The target was UPF0235 protein EV659_103116 from Rhodothalassium salexigens.

Target sequence: MTDAGADGRAGWAVLDGAATRAEGGLRLRVKLTPKAGRTGIQGVETTAQGPALKVQVTAVPEKGRANAALTAFLAKRLGLAKRDVTLEAGATSRHKTVFIVGAPDALAPLLESTLRP

Starting minibinder: QPSVKEIYEERAEAIAAYLLAEYGLPGATVESVEVQPNPEDPDGAMLRVRFRLPDGTVRNLQIFAYVEDPEREAPDDFGILDIEDLQ

Co-folded model of the target and the binder:
Amino acid sequence: MTDAGADGRAGWAVLDGAATRAEGGLRLRVKLTPKAGRTGIQGVETTAQGPALKVQVTAVPEKGRANAALTAFLAKRLGLAKRDVTLEAGATSRHKTVFIVGAPDALAPLLESTLRP
Amino acid sequence: QPSVKEIYEERAEAIAAYLLAEYGLPGATVESVEVQPNPEDPDGAMLRVRFRLPDGTVRNLQIFAYVEDPEREAPDDFGILDIEDLQ
């Protein structure tokens, strides 16, 4: 069992590749479920496009409200301003790419801590 | 085994009626459905639904539909990712 790992990124293990480094921040693959009973993170799911963070939101699926709820939820969980979490791809798909402004090595442990049951 | 597009096309009216009811319009009468592929989601579809409300009003919506388990032999768990009004 790798406690720190060869790459020293203990905060990335639970993300299982759903998060990747990008210039100026972190890209996060998300599988969104709108109109759920509660807002929350359900874990990481392996998809055909790779690992994705499962997120459900209570917002109704109209006029982009579910997308807005997703980015607002992630910003709140990470202690970031709303402008620092944006939807980069997948506006009409459950499978989304979210961009998060910040240092990836600071952001990844925060995301990982939100996944623990 | 039919493609996801074929499933939506074969069951278009029933899927649209179900999704309108889930959206909060169970009294809507579906008058037509046009199915188009969703370039962002191969397992989903764009449904352009013309329907009539009980008060006689006709509306048009574009529903970005998805199915939870597209590999299943008879997929039946349909949902809405987003809805747009059409003019």
């Amino acid at each position: 069992m790798t406690d720190a790992g060869a790459d020293g990124r203990a905060g990335w293990a639970v993300l299982d590749g759903a998060a990747t480094r990008a210039e100026g921040g972190l890209r996060l693959r998300v599988k969104l479920t709108p109109k759920a009973g509660r807002t929350g993170i359900q874990g990481v799911e392996t998809t055909a496009q790779g690992p994705a963070l499962k997120v459900q939101v209570t917002a109704v699926p109209e006029k982009g409200r579910a997308n807005a709820a997703l980015t607002a939820f992630l910003a709140k969980r990470l202690g970031l301003a709303k402008r620092d979490v944006t939807l980069e791809a997948g506006a009409t798909s459950r499978h989304k790419t979210v961009f998060i402004v910040g240092a990836p090595d600071a952001l990844a442990p925060l995301l990982e801590s939100t996944l623990r049951p | 085994q039919p493609s996801v597009k074929e499933i939506y096309e074969e069951r278009a009216e029933a899927i649209a009626a179900y999704l309108l009811a889930e959206y909060g319009l169970p009294g809507a009468t579906v008058e037509s459905v046009e199915v188009q592929p969703n370039p962002e989601d191969p397992d989903g579809a764009m449904l352009r639904v013309r329907f009539r409300l009980p008060d006689g009003t006709v509306r048009n919506l574009q529903i970005f539909a998805y199915v939870e388990d597209p590999e299943r032999e008879a997929p039946d768990d349909f949902g809405i990712l987003d809805i747009e009004d059409l003019q």

All structures were computed rather than measured, as was every judgment of whether a change helped binding, hurt it or made no difference.

The first mutant was L81M+I83M, on the binder's fourth strand. Leu81 had packed against target Pro34, Thr92, Ser93 and Arg94, while Ile83 paired backbone to backbone with target Pro61 and Lys63 and lay against Glu62. The predicted binding verdict was an improvement, and this mutant became the current lead. Met83 kept the old contacts, and Met81 additionally reached target Leu32 and Lys96. Its longer, flexible chain probably filled the site better, though neither swap was tested alone.

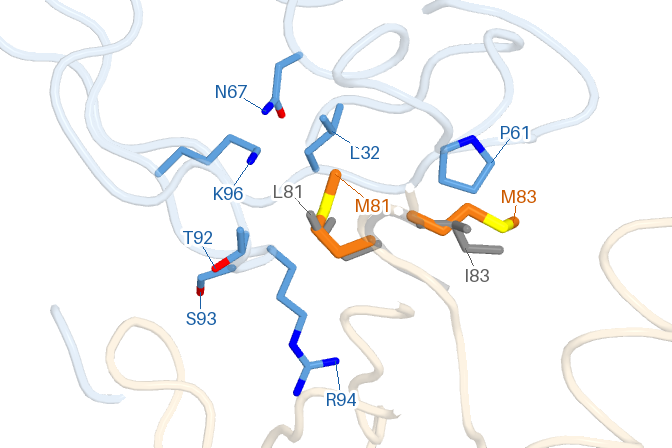
L81M+I83M near target Leu32, Pro61, Thr92 and Lys96, with old side chains gray, new ones orange and target residues blue. Dashes in these pictures mark polar contacts in a single prediction; the text follows the consensus of the predictions, so the two can differ.

F64Y+M81W changed Met81 and Phe64, a third-strand residue resting on target Thr92. Against the current lead, the mutant was at a large predicted disadvantage. Tyr64 still met Thr92, and Trp81 even added target Ala66 to its contacts. Touching more did not mean fitting better: the rigid indole may have been too bulky, or the new hydroxyl poorly accommodated.

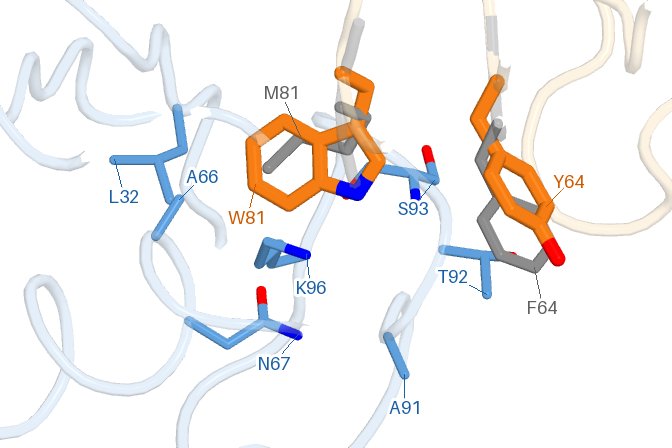
M81W+F64Y near target Leu32, Ala66, Thr92 and Lys96.

In E40I+V67W, the binder's loop residue Glu40 had hydrogen-bonded to the backbone of target Gly90, Ala91 and Thr92 and to the Thr92 side chain. Val67, on the third strand, had made a backbone hydrogen bond to target Arg94. The swaps produced much weaker predicted binding, and the binder could not be placed reliably. Isoleucine cannot replace a carboxylate's hydrogen bonds, and tryptophan may also have disturbed the strand.

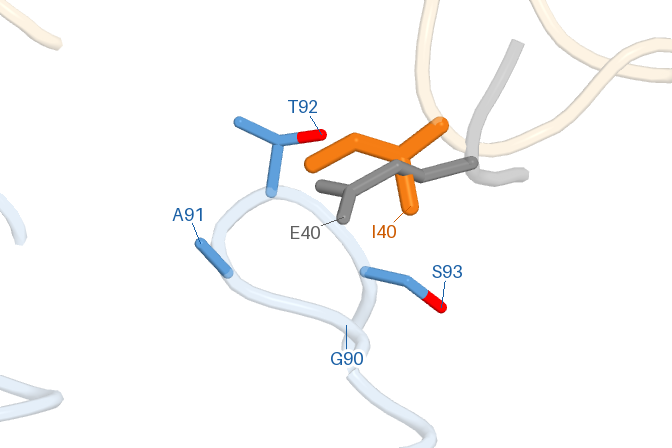
E40I laid onto the earlier design's pose, beside target Gly90 to Ser93.

E10D+M81Q paired a swap at Glu10, a first-helix residue with no lasting target contact, with another at the closely packed Met81. Our calculations indicated that the pair was roughly neutral toward complex formation, so the current lead stayed. Gln81 hydrogen-bonded to target Lys96 and the Leu32 backbone while retaining most of the packing. The site apparently accepted a polar residue with methionine's reach and flexibility.

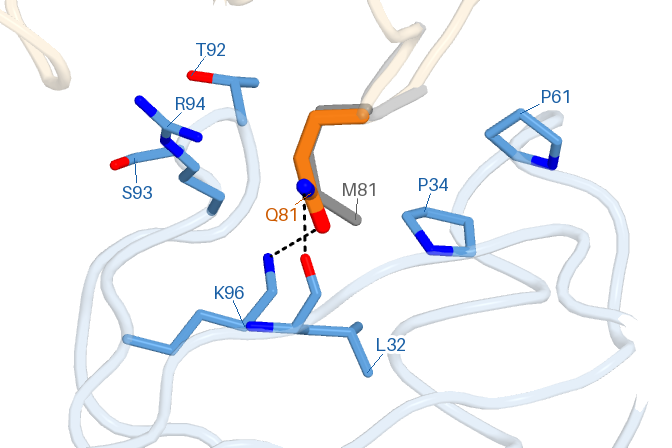
M81Q among target Leu32, Pro34, Arg94 and Lys96.

Next came E22L+D82E. Glu22, in the first helix, only grazed target Lys35, whereas Asp82, on the fourth strand, hydrogen-bonded to the backbone of target Glu62, Lys63 and Gly64. On this prediction, binding would be little different, and neither swap was kept. Leu22 remained marginal. Glu82 lay against Glu62 and still bonded to Lys63 and Gly64, suggesting that the carboxylate mattered more than the exact chain length.

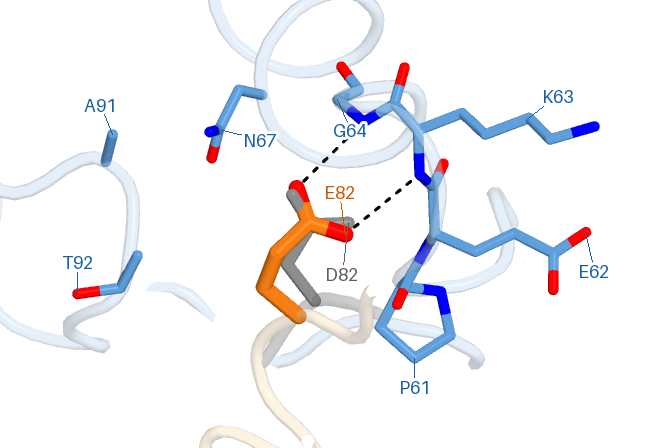
D82E beside target Glu62, Lys63 and Gly64.

E40M+Y66V replaced Glu40, with its bonds to target Gly90 through Thr92, and Tyr66, which packed against target Arg94 from the third strand. Relative to the current lead, the swaps seemed to disfavor complex formation strongly. No trustworthy arrangement of the complex emerged. Losing both a carboxylate and a broad aromatic face plausibly loosened the hold on this target loop.

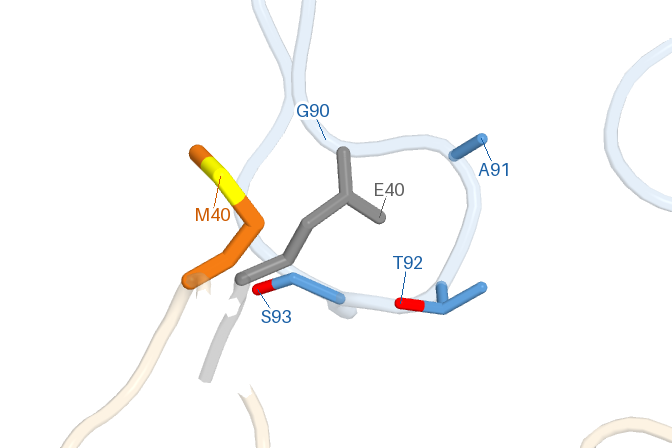
E40M laid onto the earlier design's pose, beside target Gly90 to Ser93.

Y23F+M81H removed the hydroxyl of first-helix Tyr23, which had hydrogen-bonded to target Glu62, and changed Met81 again. The computed verdict was much worse binding. Phe23 rested on target Pro61. His81 hydrogen-bonded to target Asn67, Lys96 and the backbone of Ala91 and Ser93, but no longer packed on Leu32, Pro34 or Arg94. The new bonds probably failed to repay the lost packing and tyrosine bond.

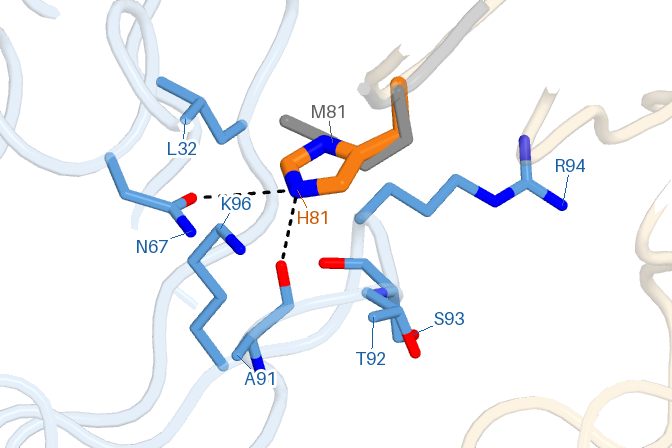
M81H among target Asn67, Ala91, Ser93 and Lys96.

Y23N+F64W altered the binder's contacts with target Glu62 and Thr92, respectively. The comparison gave the current lead a wide predicted advantage, and the mutant's placement was uncertain. Asparagine may have been too short to stand in for tyrosine, or tryptophan too large for the space beside Thr92.

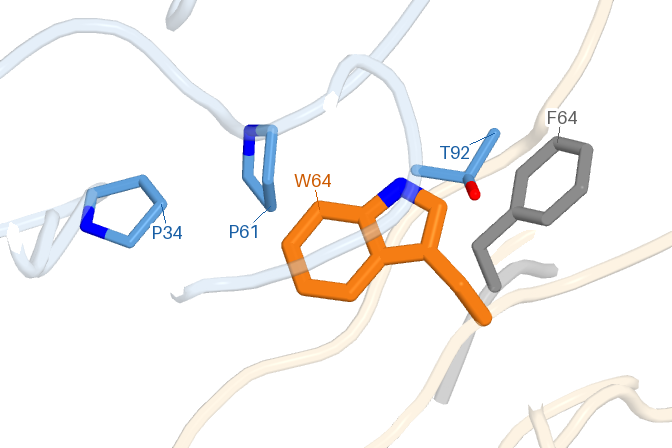
F64W near target Pro34, Pro61 and Thr92.

E40L+E68A removed the acids of Glu40, bonded to target Gly90 through Thr92, and of loop residue Glu68, which formed a salt bridge with target Arg94. The result was far weaker modelled binding. Leu40 made only a backbone hydrogen bond to target Ser93, and Ala68 scarcely reached Arg94. Both lost polar anchors could have contributed.

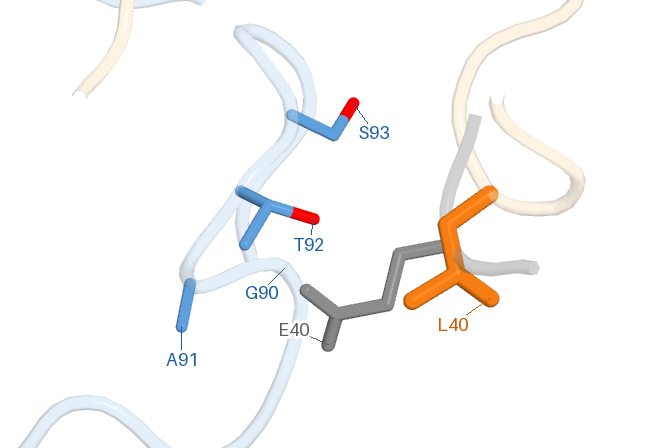
E40L beside target Gly90 to Ser93.

E22P+E40I revisited Glu22, at the fringe near target Lys35, and the hydrogen-bonding Glu40. Our calculations indicated that the pair disfavored complex formation. Ile40 packed on target Gly90 and Thr92 without hydrogen bonds, apparently a poor trade, and proline may have strained the helix. Because this mutant could be placed and fell less far, V67W had probably added to the damage in E40I+V67W.

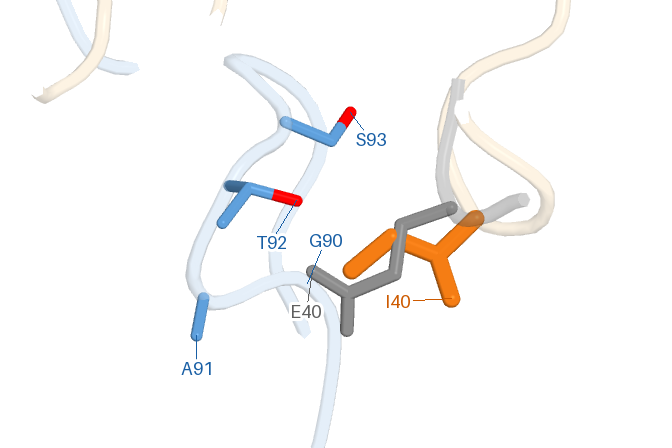
E40I beside target Gly90 to Ser93.

Y23K+F64L replaced the aromatic residues touching target Glu62 and Thr92. On this prediction, binding would be weaker. Lys23 formed a salt bridge with Glu62 and Leu64 still touched Thr92, but binder Met81 lost contact with that threonine. An exposed salt bridge often gains little because water competes for both charges, and here it may not have offset looser packing.

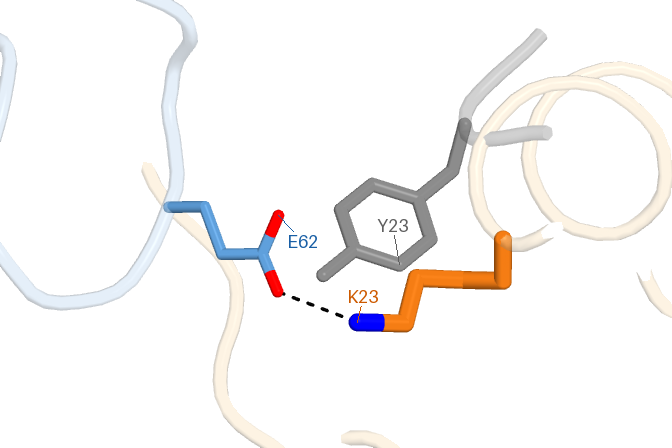
Y23K near target Glu62, with the old binder laid onto the new pose.

D41F+F64I changed loop residue Asp41, which lay against target Ser93, and Phe64, over target Thr92. Compared with the current lead, the mutant seemed far less likely to form the complex. Phe41 reached target His95 as well as Ser93, and Ile64 stayed on Thr92. However, binder Glu40 lost its bond to target Gly90, and Met81 again left Thr92, suggesting that the swaps had unsettled neighboring contacts.

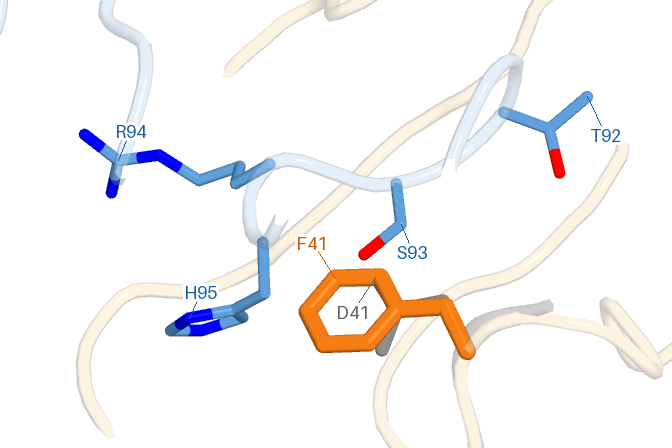
D41F beside target Thr92, Ser93, Arg94 and His95.

P70Q+M83N involved Pro70, a loop residue without steady target contact, and Met83, which paired with the backbone of target Pro61 and Lys63 and packed on Glu62. The predicted verdict was worse binding. Gln70 stayed clear of the target, while Asn83 kept the old contacts and added a hydrogen bond to the Pro61 backbone. The contacts did not explain the decline.

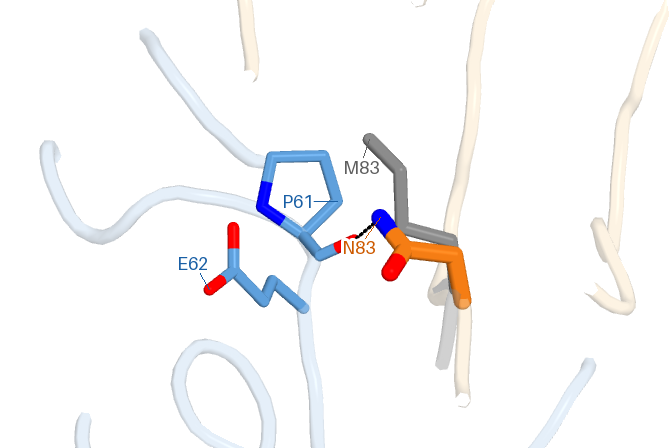
M83N beside target Pro61 and Glu62.

F64Q+D82G took away both the ring on target Thr92 and the carboxylate holding target Glu62 through Gly64. The predicted advantage went heavily to the current lead, and no dependable complex was modelled. Glycine has no side chain to accept backbone hydrogen bonds and tends to destabilize strands, although Gln64 may have shared the blame.

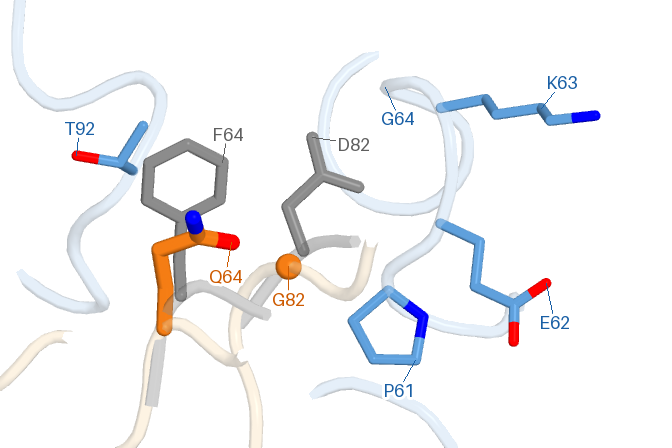
D82G+F64Q near target Pro61 to Gly64 and Thr92.

M81E+D82A changed adjacent binder residues, one packed between target Leu32, Pro34 and the Thr92 loop, the other bonded to target Glu62 through Gly64. It produced much weaker computed binding. Glu81 bonded to the target Arg94 backbone but packed only on Ser93 and Arg94, and Ala82 merely touched Thr92. Binder Met83 also lost its backbone bond to target Lys63. Moving the acid one position along apparently served neither site.

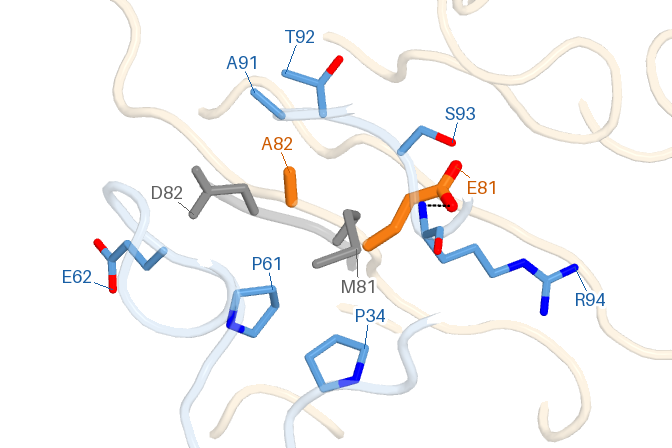
M81E+D82A near target Pro34, Glu62, Ser93 and Arg94.

E22K+E31L replaced Glu22, which just brushed target Lys35, and first-strand Glu31, which had no persistent target contact. Our calculations indicated that the pair favored complex formation, and this mutant became the current lead. Neither new residue engaged the target more, though binder Glu40 gained a backbone hydrogen bond to target Ser93. That bond had also appeared in poorer mutants, so it offered little explanation. An indirect effect through the binder's charge or strand stability was possible.

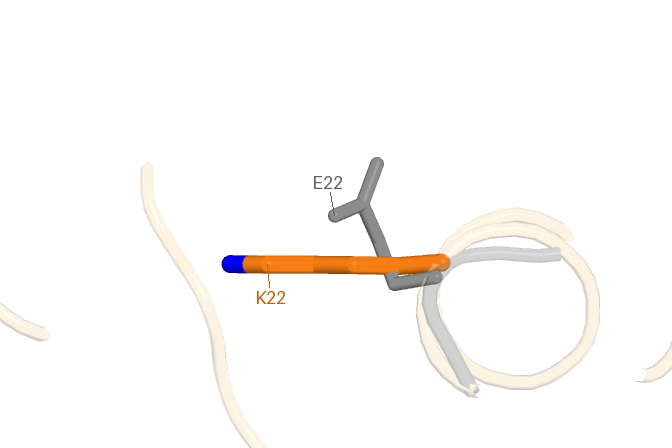
E22K, with no target residue close enough to be drawn.

Y66H+D82S changed Tyr66, packed on target Arg94, and Asp82, bonded to target Glu62 through Gly64. On this prediction, binding would be much weaker. His66 both packed on and hydrogen-bonded to Arg94, but Ser82 only skimmed target Pro61, Ala91 and Thr92. The loss of the carboxylate's backbone bonds was the likelier cause.

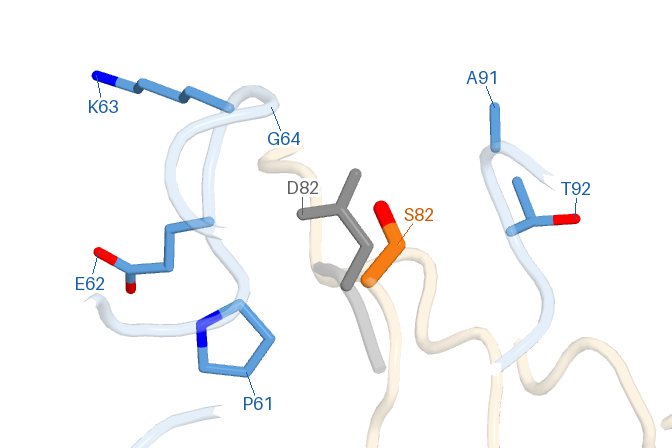
D82S near target Pro61 to Gly64, Ala91 and Thr92.

Y23M+E40Y replaced Tyr23, which in the current lead packed on target Lys35 and Pro61, and Glu40, bonded along target Gly90 through Ser93. Relative to that lead, the swaps seemed to disfavor complex formation sharply, and the binder's position was left unresolved. Tyrosine probably could not reproduce the carboxylate's bonds, while methionine may have packed less well than the ring it replaced.

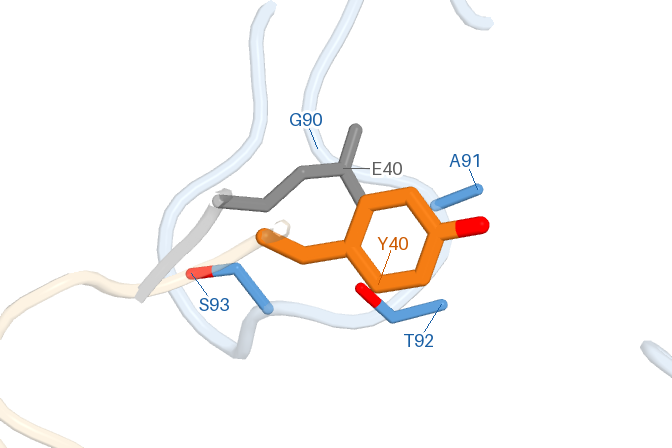
E40Y laid onto the earlier design's pose, beside target Gly90 to Ser93.

The best design overall carried L81M+I83M+E22K+E31L. It was predicted to bind far better than the start, with a confidently modelled interface.

Its sequence: QPSVKEIYEERAEAIAAYLLAKYGLPGATVLSVEVQPNPEDPDGAMLRVRFRLPDGTVRNLQIFAYVEDPEREAPDDFGIMDMEDLQ

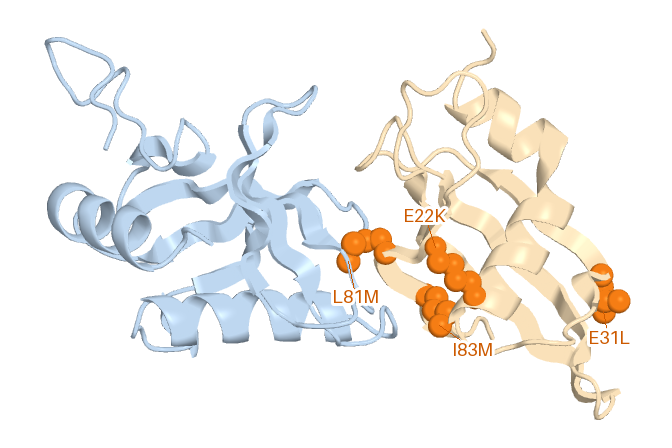
The whole final complex, with the target pale blue, the binder pale orange and side chains that differ from the start as orange spheres.

Since the swaps always came in pairs, preferences at single positions remained inferences. The predictions favored binder carboxylates facing the target's loop backbones: glutamate at 40 for Gly90 through Thr92, and aspartate or glutamate at 82 for Lys63 and Gly64. Every mutant that gave up either acid fared worse. Between those loops, binder position 81 suited a long, flexible, uncharged side chain, methionine or glutamine, reaching target Leu32 and Lys96. Methionine at 83 preserved backbone pairing with target Pro61 and Lys63.

Around this core, the predictions favored keeping binder Tyr23 near target Lys35 and Pro61, Phe64 on Thr92, Asp41 against Ser93, and Tyr66 and Glu68 at Arg94. Binder Asn38, bonded to target Thr92, was never varied, and peripheral position 22 accepted several side chains. The choices to avoid were hydrophobic residues at 40, rings or an acid at 81, small uncharged residues at 82, and new contacts bought at the expense of established backbone bonds and packing.